Interviewer: How does the starting design sit? It is a nanobody against a RelE/ParE family toxin from a Treponema type II toxin-antitoxin system.

Target: MAYKVILSPEAINDIQNIYDYIAYEKQSVINAEAQLSRLQKEITQLDTLPNAFRLYPKEPWHSRGLRYFPIDNYLIFYTVDENNQTVNVLRVIGGQMDLSQIWK

Starting nanobody: QVQLQESGGGLVQAGGSLRLSCAASGSISRFFLVGWYRQAPGKEREFVAGITLFGSTYYADSVKGRFTISRDNDTVYLQMNSLKPEDTAVYYCAADLGVNRWEPSDFAYWGQGTQVTVSS

Structure prediction before any mutation:
């Protein structure tokens, strides 16, 4: 019944950049590790809640099933493949970023 | 195409140690899950140890306390201590972009395997 949750290469890079920012620019490895732990927990929960979060409102992404939800200062963007029972996490984006540039 | 390469296998006496390494043709850090699996003749491939990109580690009960999985920037390691004859198997490195499944069928990328033989 649970879906396999998959991270795209872009989502992995997004998460690595979040870690690097907190650990090195903000000089707090402890906070960086805590942030990653919270991200992992929330992303993993999509295995049982694949359709729980709202669709992104702009086309073509709305019709393509792009979903998203917030955690801390970030938005997790993902799609659901019902045929393969997978959740594809596409991006993990800071809330200050211009979403129209990311989702053209 | 991503290729995984294991190294460090060999023949060792019971009670001895070996350290296996797994590298990817690109970077191993592109994968969220990296695991070690093993297969003895006539048996199914079984999970040994796994590590996530975030550093969380997981072990099969049969190896807890004896094996340690770790990683640096480019390589995932399996330190195997206190080896027993029942640890004899081909050891495979596997990698995947998934976050929550450790079954062999869930992994997209596999190495060719390295033989570990523990003699009594």
């Amino acid at each position: 019944m649970a879906y396999k949750v998959i991270l795209s290469p872009e989502a992995i890079n997004d998460i690595q950049n979040i870690y690097d920012y907190i650990a090195y620019e903000k000089q707090s490895v402890i906070n960086a590790e805590a942030q990653l732990s919270r991200l992992q927990k929330e992303i993993t929960q999509l295995d049982t809640l694949p359709n729980a979060f709202r669709l992104y409102p702009k086309e073509p992404w709305h019709s393509r099933g792009l979903r998203y939800f917030p955690i801390d200062n970030y938005l997790i963007f993902y799609t659901v493949d019902e045929n393969n029972q997978t959740v594809n996490v596409l991006r993990v984006i800071g809330g200050q970023m211009d979403l129209s540039q990311i989702w053209k | 195409q991503v290729q995984l390469q294991e190294s460090g296998g060999g023949l060792v006496q019971a009670g001895g140690s070996l350290r296996l390494s797994c590298a990817a043709s690109g970077s191993i850090s592109r994968f969220f899950l990296v695991g070690w699996y093993r297969q003895a003749p006539g048996k199914e491939r079984e999970f040994v140890a796994g590590i996530t990109l975030f550093g969380s580690t997981y072990y099969a009960d049969s190896v807890k306390g004896r094996f340690t999985i770790s990683r640096d920037n480019d390589t995932v390691y399996l330190q195997m201590n206190s080896l027993k004859p029942e640890d004899t198997a081909v050891y495979y490195c596997a990698a995947d972009l998934g976050v929550n499944r450790w079954e062999p069928s869930d992994f997209a990328y596999w190495g060719q395997g390295t033989q570990v033989t523990v003699s009594s």

Designer: Nothing here is measured; the structures and outcomes are all computed predictions. With each chain numbered sequentially, CDR3 follows a target strand, its L97 and V99 pairing backbone to backbone with target L7 and V5. Binder D96, R101 and D106 gather around target K4, and binder N100 hydrogen-bonds to target D47. F32 in CDR1 and L53 and F54 in CDR2 lean on the neighboring helices. The best design so far is our template.

Interviewer: Does L53M in CDR2 leave binding unchanged?

Designer: No, predicted binding goes down. The leucine rests against target Q16, while the methionine variant finds no reliable pose. A longer, more flexible side chain may fit that spot less well.

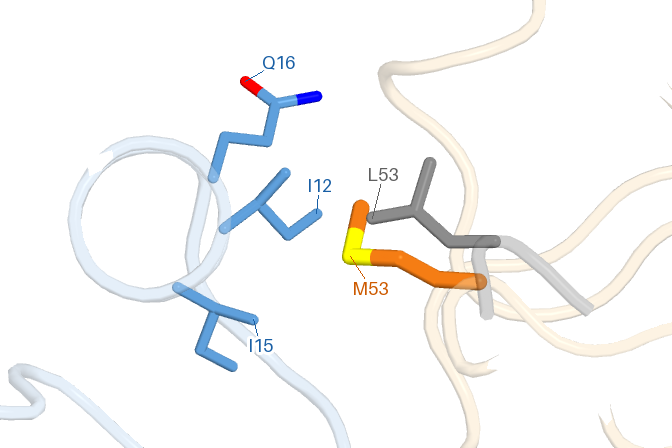
L53M beside target I12, I15 and Q16, with the old side chain gray, the new one orange and the target's residues blue. The close-ups each come from a single predicted structure, whose polar contacts are dashed; only those that persist from model to model count as bonds in the text.

Interviewer: Is the variant with L97R and A108D, both in CDR3, worth synthesizing for tighter binding?

Designer: Likely, yes: the predicted gain is large, and it becomes the template. Arginine keeps the backbone pairing with target L7, adds another hydrogen bond to that backbone, and lies against target I6 and I12. Its long stem can cover hydrophobic surface while its tip donates hydrogen bonds. Position 108 makes no lasting contact either way, though this pair cannot separate the two contributions.

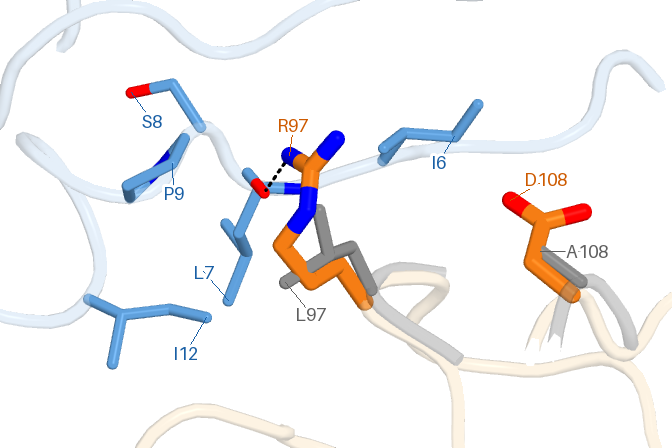
L97R and A108D, with target I6, L7, S8, P9 and I12.

Interviewer: Is binding lost with R97L and D106A?

Designer: Yes, it is predicted to decline sharply, with no dependable pose. The template's R97 contacts target I6, L7 and I12, and its D106 has a backbone hydrogen bond with target K4. Either substitution could be responsible.

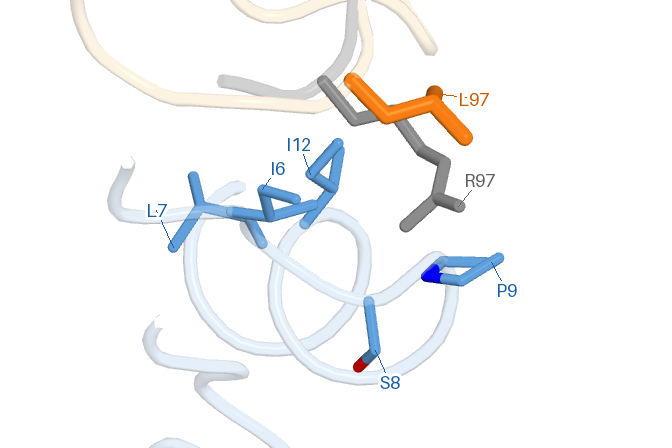
R97L near target I6, L7, S8, P9 and I12, with the variant laid onto the earlier design's pose.

Interviewer: Does the variant with F32I and R101D retain less affinity than the template?

Designer: Yes, far less in the model, and its placement is uncertain. Binder F32 covers target L7 and Q40, while R101 lies along target K4 and bonds to the backbone of target A2. Losing the ring and reversing the charge are both plausible causes.

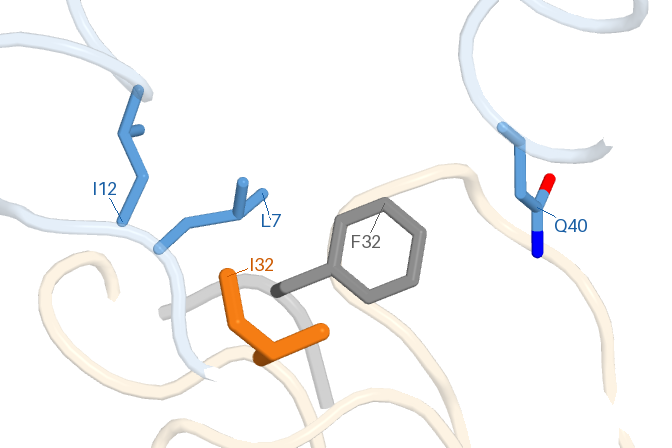
F32I with target L7, I12 and Q40.

Interviewer: Does G98S in CDR3 leave binding unchanged?

Designer: No, computed binding falls. Glycine only grazes target K4, V5 and I6, whereas serine presses against K4. This position lies between the two strand-pairing residues, so glycine's small size or backbone freedom may matter more than an added contact.

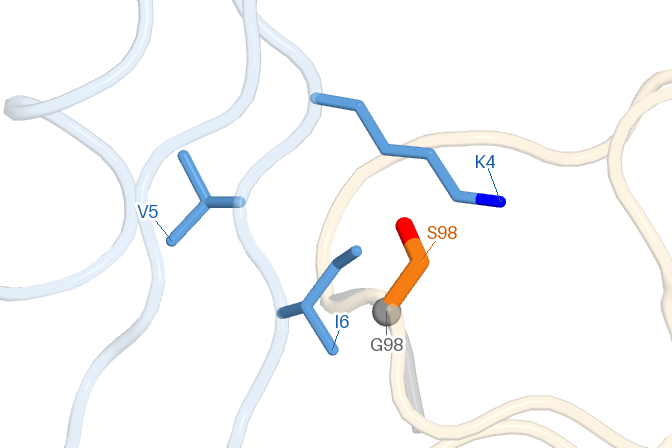
G98S with target K4, V5 and I6.

Interviewer: Is V99I worth making for tighter binding?

Designer: No, it is expected to bind worse. Both residues pair with the backbone of target V5 and touch its side chain, but isoleucine trades target L7 and T44 for Q40 and I43. The extra carbon seems to shift the fit in a space that suits valine.

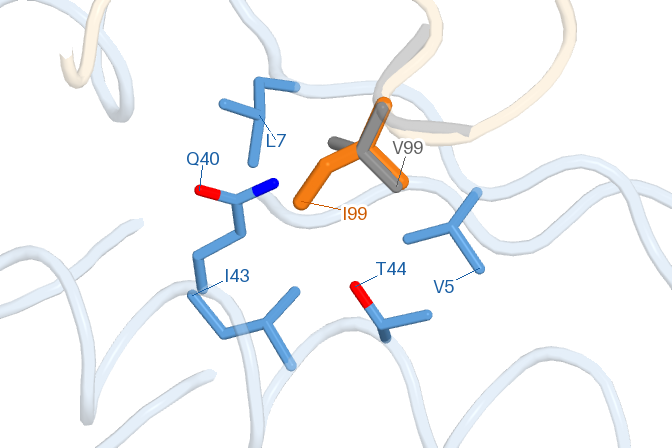
V99I among target V5, L7, Q40, I43 and T44.

Interviewer: Is binding lost with F54Y in CDR2?

Designer: No, the model shows a gain, and this becomes the template. Phenylalanine touches target I15 and L36; tyrosine keeps L36 and reaches Q16 and Y19 instead of I15. A ring with a hydroxyl probably suits this partly polar helical surface.

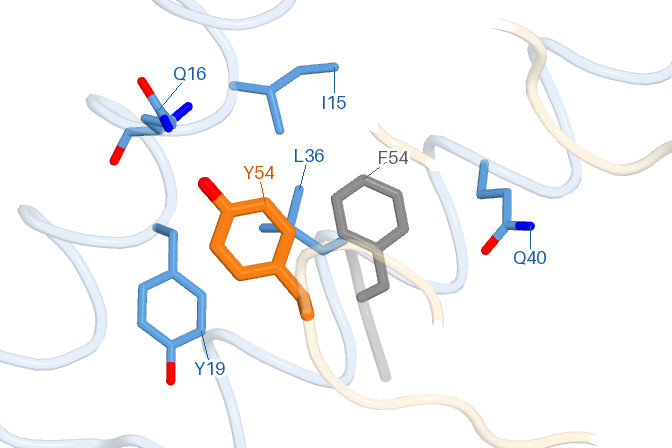
F54Y with target I15, Q16, Y19, L36 and Q40.

Interviewer: Does S29Y in CDR1 retain less affinity than the template?

Designer: Yes, much less by prediction. Serine has a backbone hydrogen bond with target Q16, while tyrosine merely brushes Q16 and I12. Binder R97 also loses a bond to the target L7 backbone, although R101 gains one to the target Y3 backbone. The bulky ring may unsettle the neighboring loops.

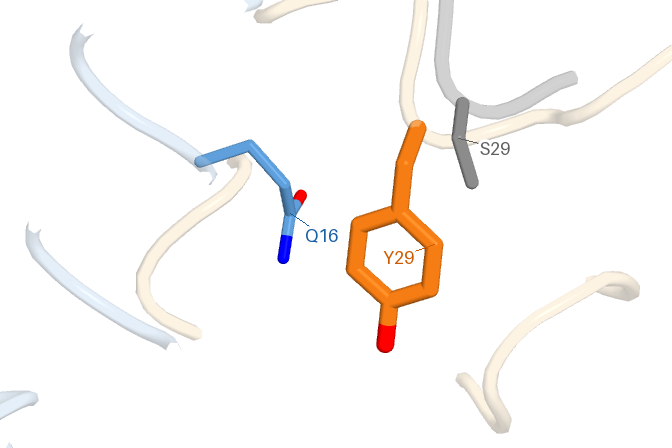
S29Y beside target Q16.

Interviewer: Does L53F leave binding unchanged?

Designer: No, modelled binding drops steeply. In this template leucine only skims target I12 and Q16, while phenylalanine sits against Q16 and L36, so the contacts don't explain the drop. With methionine also faring worse, I infer that leucine's compact shape suits the site.

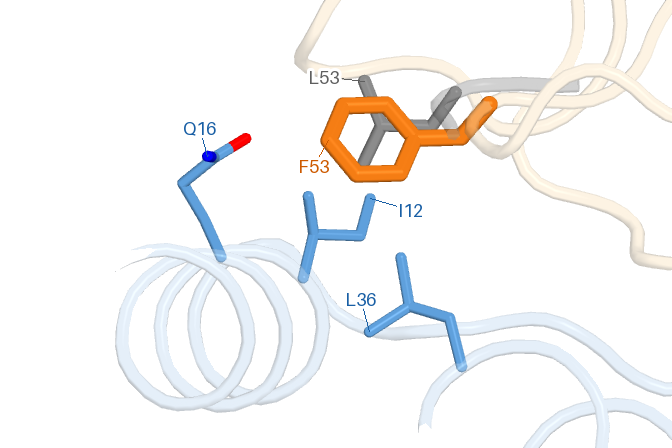
L53F with target I12, Q16 and L36.

Interviewer: Would Y54F with D106S be worth synthesizing?

Designer: No, it is predicted to bind far worse. The ring leaves target Q16 and Y19 for I15 and Q40, keeping L36. Serine preserves the backbone hydrogen bond with target K4 but removes a negative charge near that lysine. Undoing the tyrosine likely explains part of the loss, and the charge may add to it.

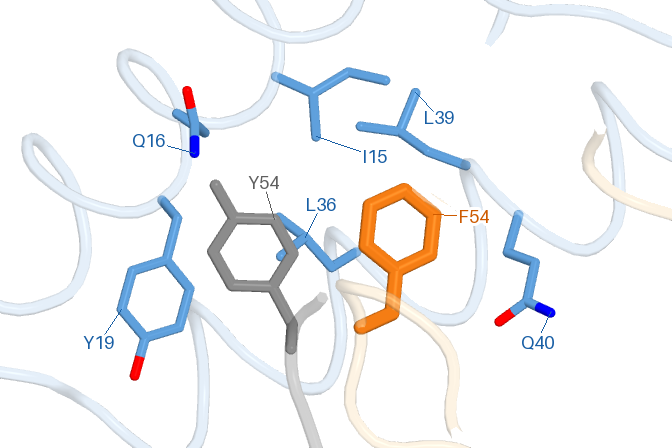
Y54F with target I15, Q16, Y19, L36, L39 and Q40.

Interviewer: Is binding lost with N100K and D106E?

Designer: Yes, the computed decline is large, and no convincing pose emerges. In the template, N100 rests on target T44 and D106 bonds with target K4. Both replacements are longer and one adds positive charge, but I can't assign the loss to either.

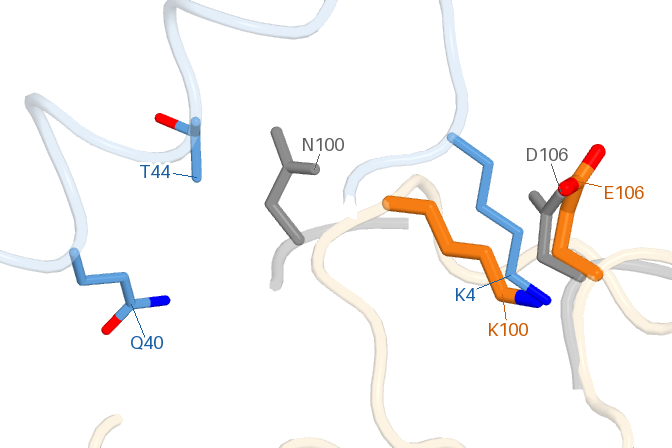
N100K and D106E, with target K4, Q40 and T44.

Interviewer: Does R97K retain less affinity than the template?

Designer: Yes, far less is predicted. Lysine keeps the backbone pairing with target L7 and the contact with I12, but loses I6 and the additional hydrogen bond to L7. Since the charge is the same, arginine's broad, flat tip with its several donors appears to be what counts.

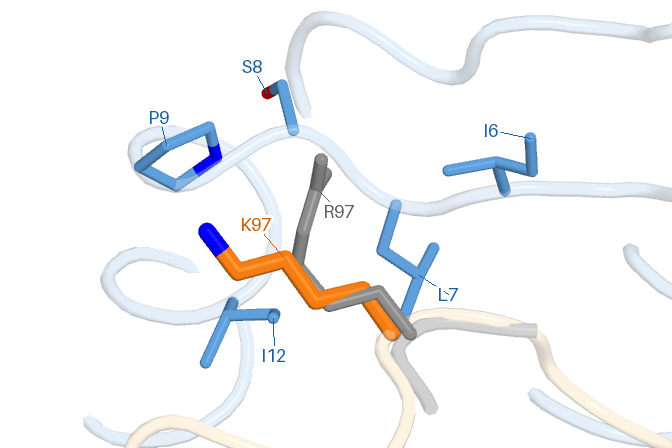
R97K with target I6, L7, S8, P9 and I12.

Interviewer: Do V99A and N100S leave binding unchanged?

Designer: No, predicted binding falls heavily, without a trustworthy pose. The template's V99 nestles among target V5, L7 and T44, with backbone hydrogen bonds involving V5 and Q40, and its N100 also touches T44. Shrinking both may leave this patch underfilled.

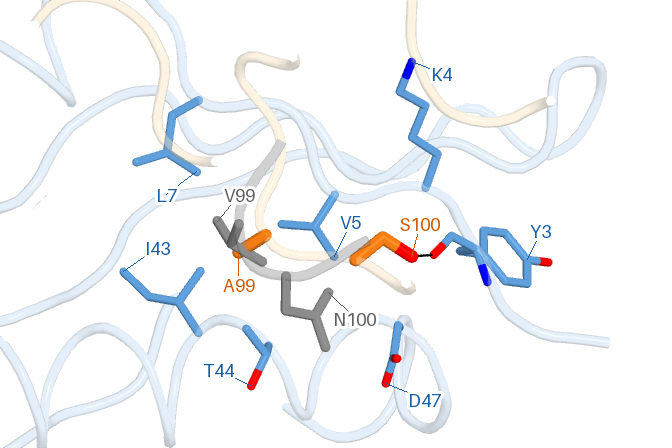
V99A and N100S, with target Y3, K4, V5, L7, I43, T44 and D47.

Interviewer: Is D96T in CDR3 worth making?

Designer: Likely, yes: predicted binding improves, and it is the new template. Aspartate's salt bridge with target K4 disappears, and threonine has no stable target contact. However, binder F32 now reaches target I12, and R97 reaches target P9. The loops may settle better, repaying the lost bridge.

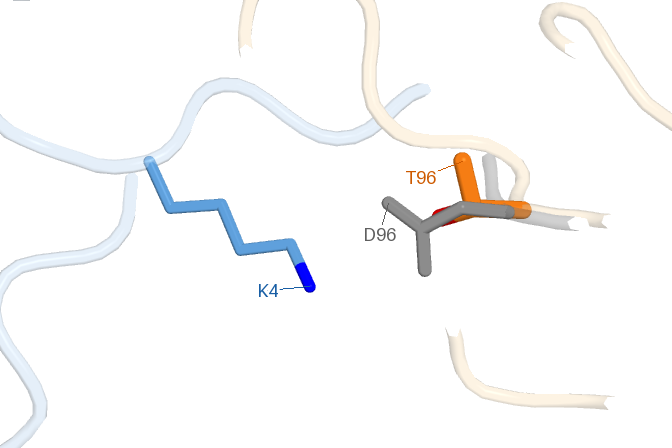
D96T near target K4.

Interviewer: Is binding lost with Y54F and R101A?

Designer: Yes, it declines in the model. Here tyrosine touches target L36, S37 and Q40 and hydrogen-bonds to Q40; phenylalanine loses S37 and that bond while picking up I15. Alanine still touches target K4 but drops the bond to the target A2 backbone. Binder F32, V99 and N100 lose contacts too, despite a new salt bridge from D106 to target K4. Neither substitution is isolated.

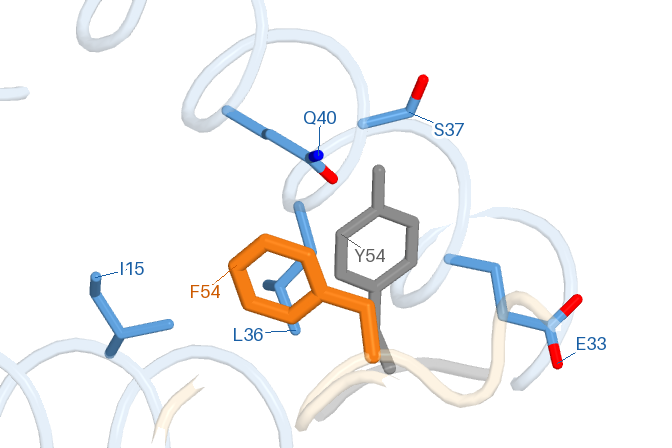
Y54F with target I15, E33, L36, S37 and Q40.

Interviewer: Does Y54F with D108A retain less affinity than the template?

Designer: Yes, it is expected to retain less. Phenylalanine again gives up target S37 and the Q40 hydrogen bond. In this template, D108 forms a salt bridge with target K4, which alanine cannot, and binder D106 loses its bond with K4 as well. An acid at 108 may help, but the ring change could account for the result.

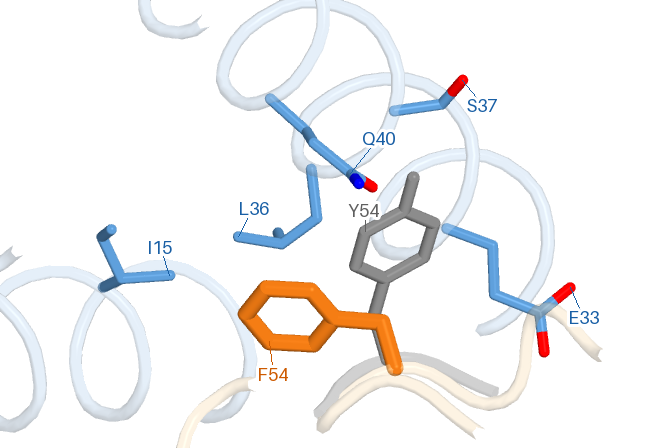
Y54F near target I15, E33, L36, S37 and Q40.

Interviewer: Do R30N in CDR1 and Y58K in CDR2 leave binding unchanged?

Designer: No, predicted binding rises, and both enter the template. Position 30 hardly meets target I12 before or after, and position 58 gives up a faint contact with target Q40. Binder Y54 gains target E33, so the benefit may be indirect, and neither substitution can claim it alone.

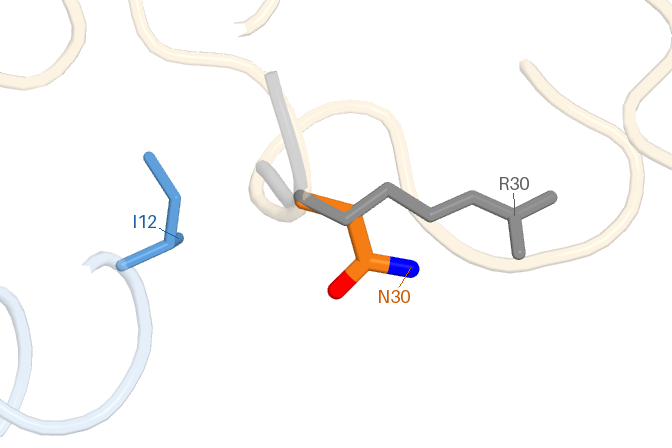
R30N near target I12.

Interviewer: Is T52I with Y54E worth synthesizing?

Designer: No, computed binding is much worse. Threonine scarcely reaches target Q40, while isoleucine settles on target L36. Glutamate abandons tyrosine's whole patch, target Y19, E33, L36, S37 and Q40, and only grazes Q16. Binder F32, L53 and R101 gain contacts, but R97, V99 and N100 lose some. Replacing the ring with an acid near target E33 is a plausible cause, though T52I may contribute.

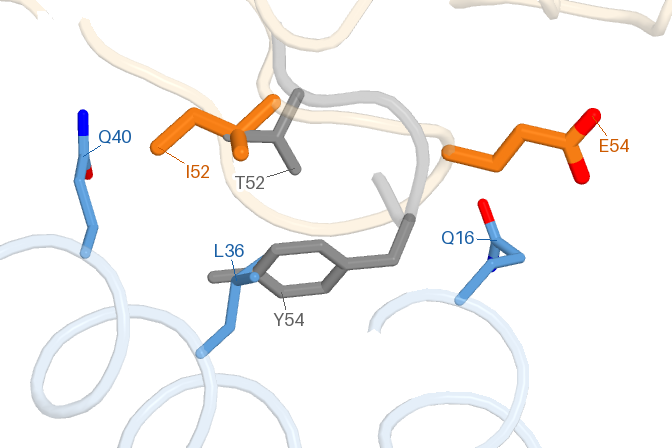
Y54E and T52I with target Q16, L36 and Q40, the old binder laid onto the new pose.

Interviewer: Which design comes out best overall?

Designer: The one carrying R30N, F54Y, Y58K, D96T, L97R and A108D. Its modelled interface is confident, and it is predicted to bind far better than the start.

Final nanobody: QVQLQESGGGLVQAGGSLRLSCAASGSISNFFLVGWYRQAPGKEREFVAGITLYGSTKYADSVKGRFTISRDNDTVYLQMNSLKPEDTAVYYCAATRGVNRWEPSDFDYWGQGTQVTVSS

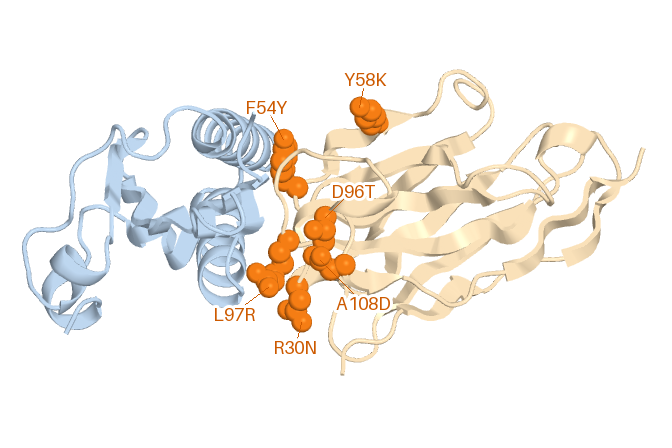
The whole final complex, with the target pale blue, the binder pale orange and side chains that differ from the start as orange spheres.

Interviewer: What does this target want from a binder?

Designer: The predictions favor a CDR3 paired with the target strand at V5 and L7. That loop does best with arginine at 97 covering target I6, L7, P9 and I12, glycine at 98 and valine at 99. On the helices, they favor tyrosine at binder 54, spanning target Y19, E33, L36, S37 and Q40 and hydrogen-bonding to Q40, with leucine at 53 and the small serine at 29. Threonine at 96 is preferred to aspartate despite the lost salt bridge.

Binder F32, N100, R101, D106 and D108 look worth keeping, though they change only in pairs. The predictions argue against lysine at 97, added bulk at 29, 53, 98 or 99, and giving up the tyrosine at 54.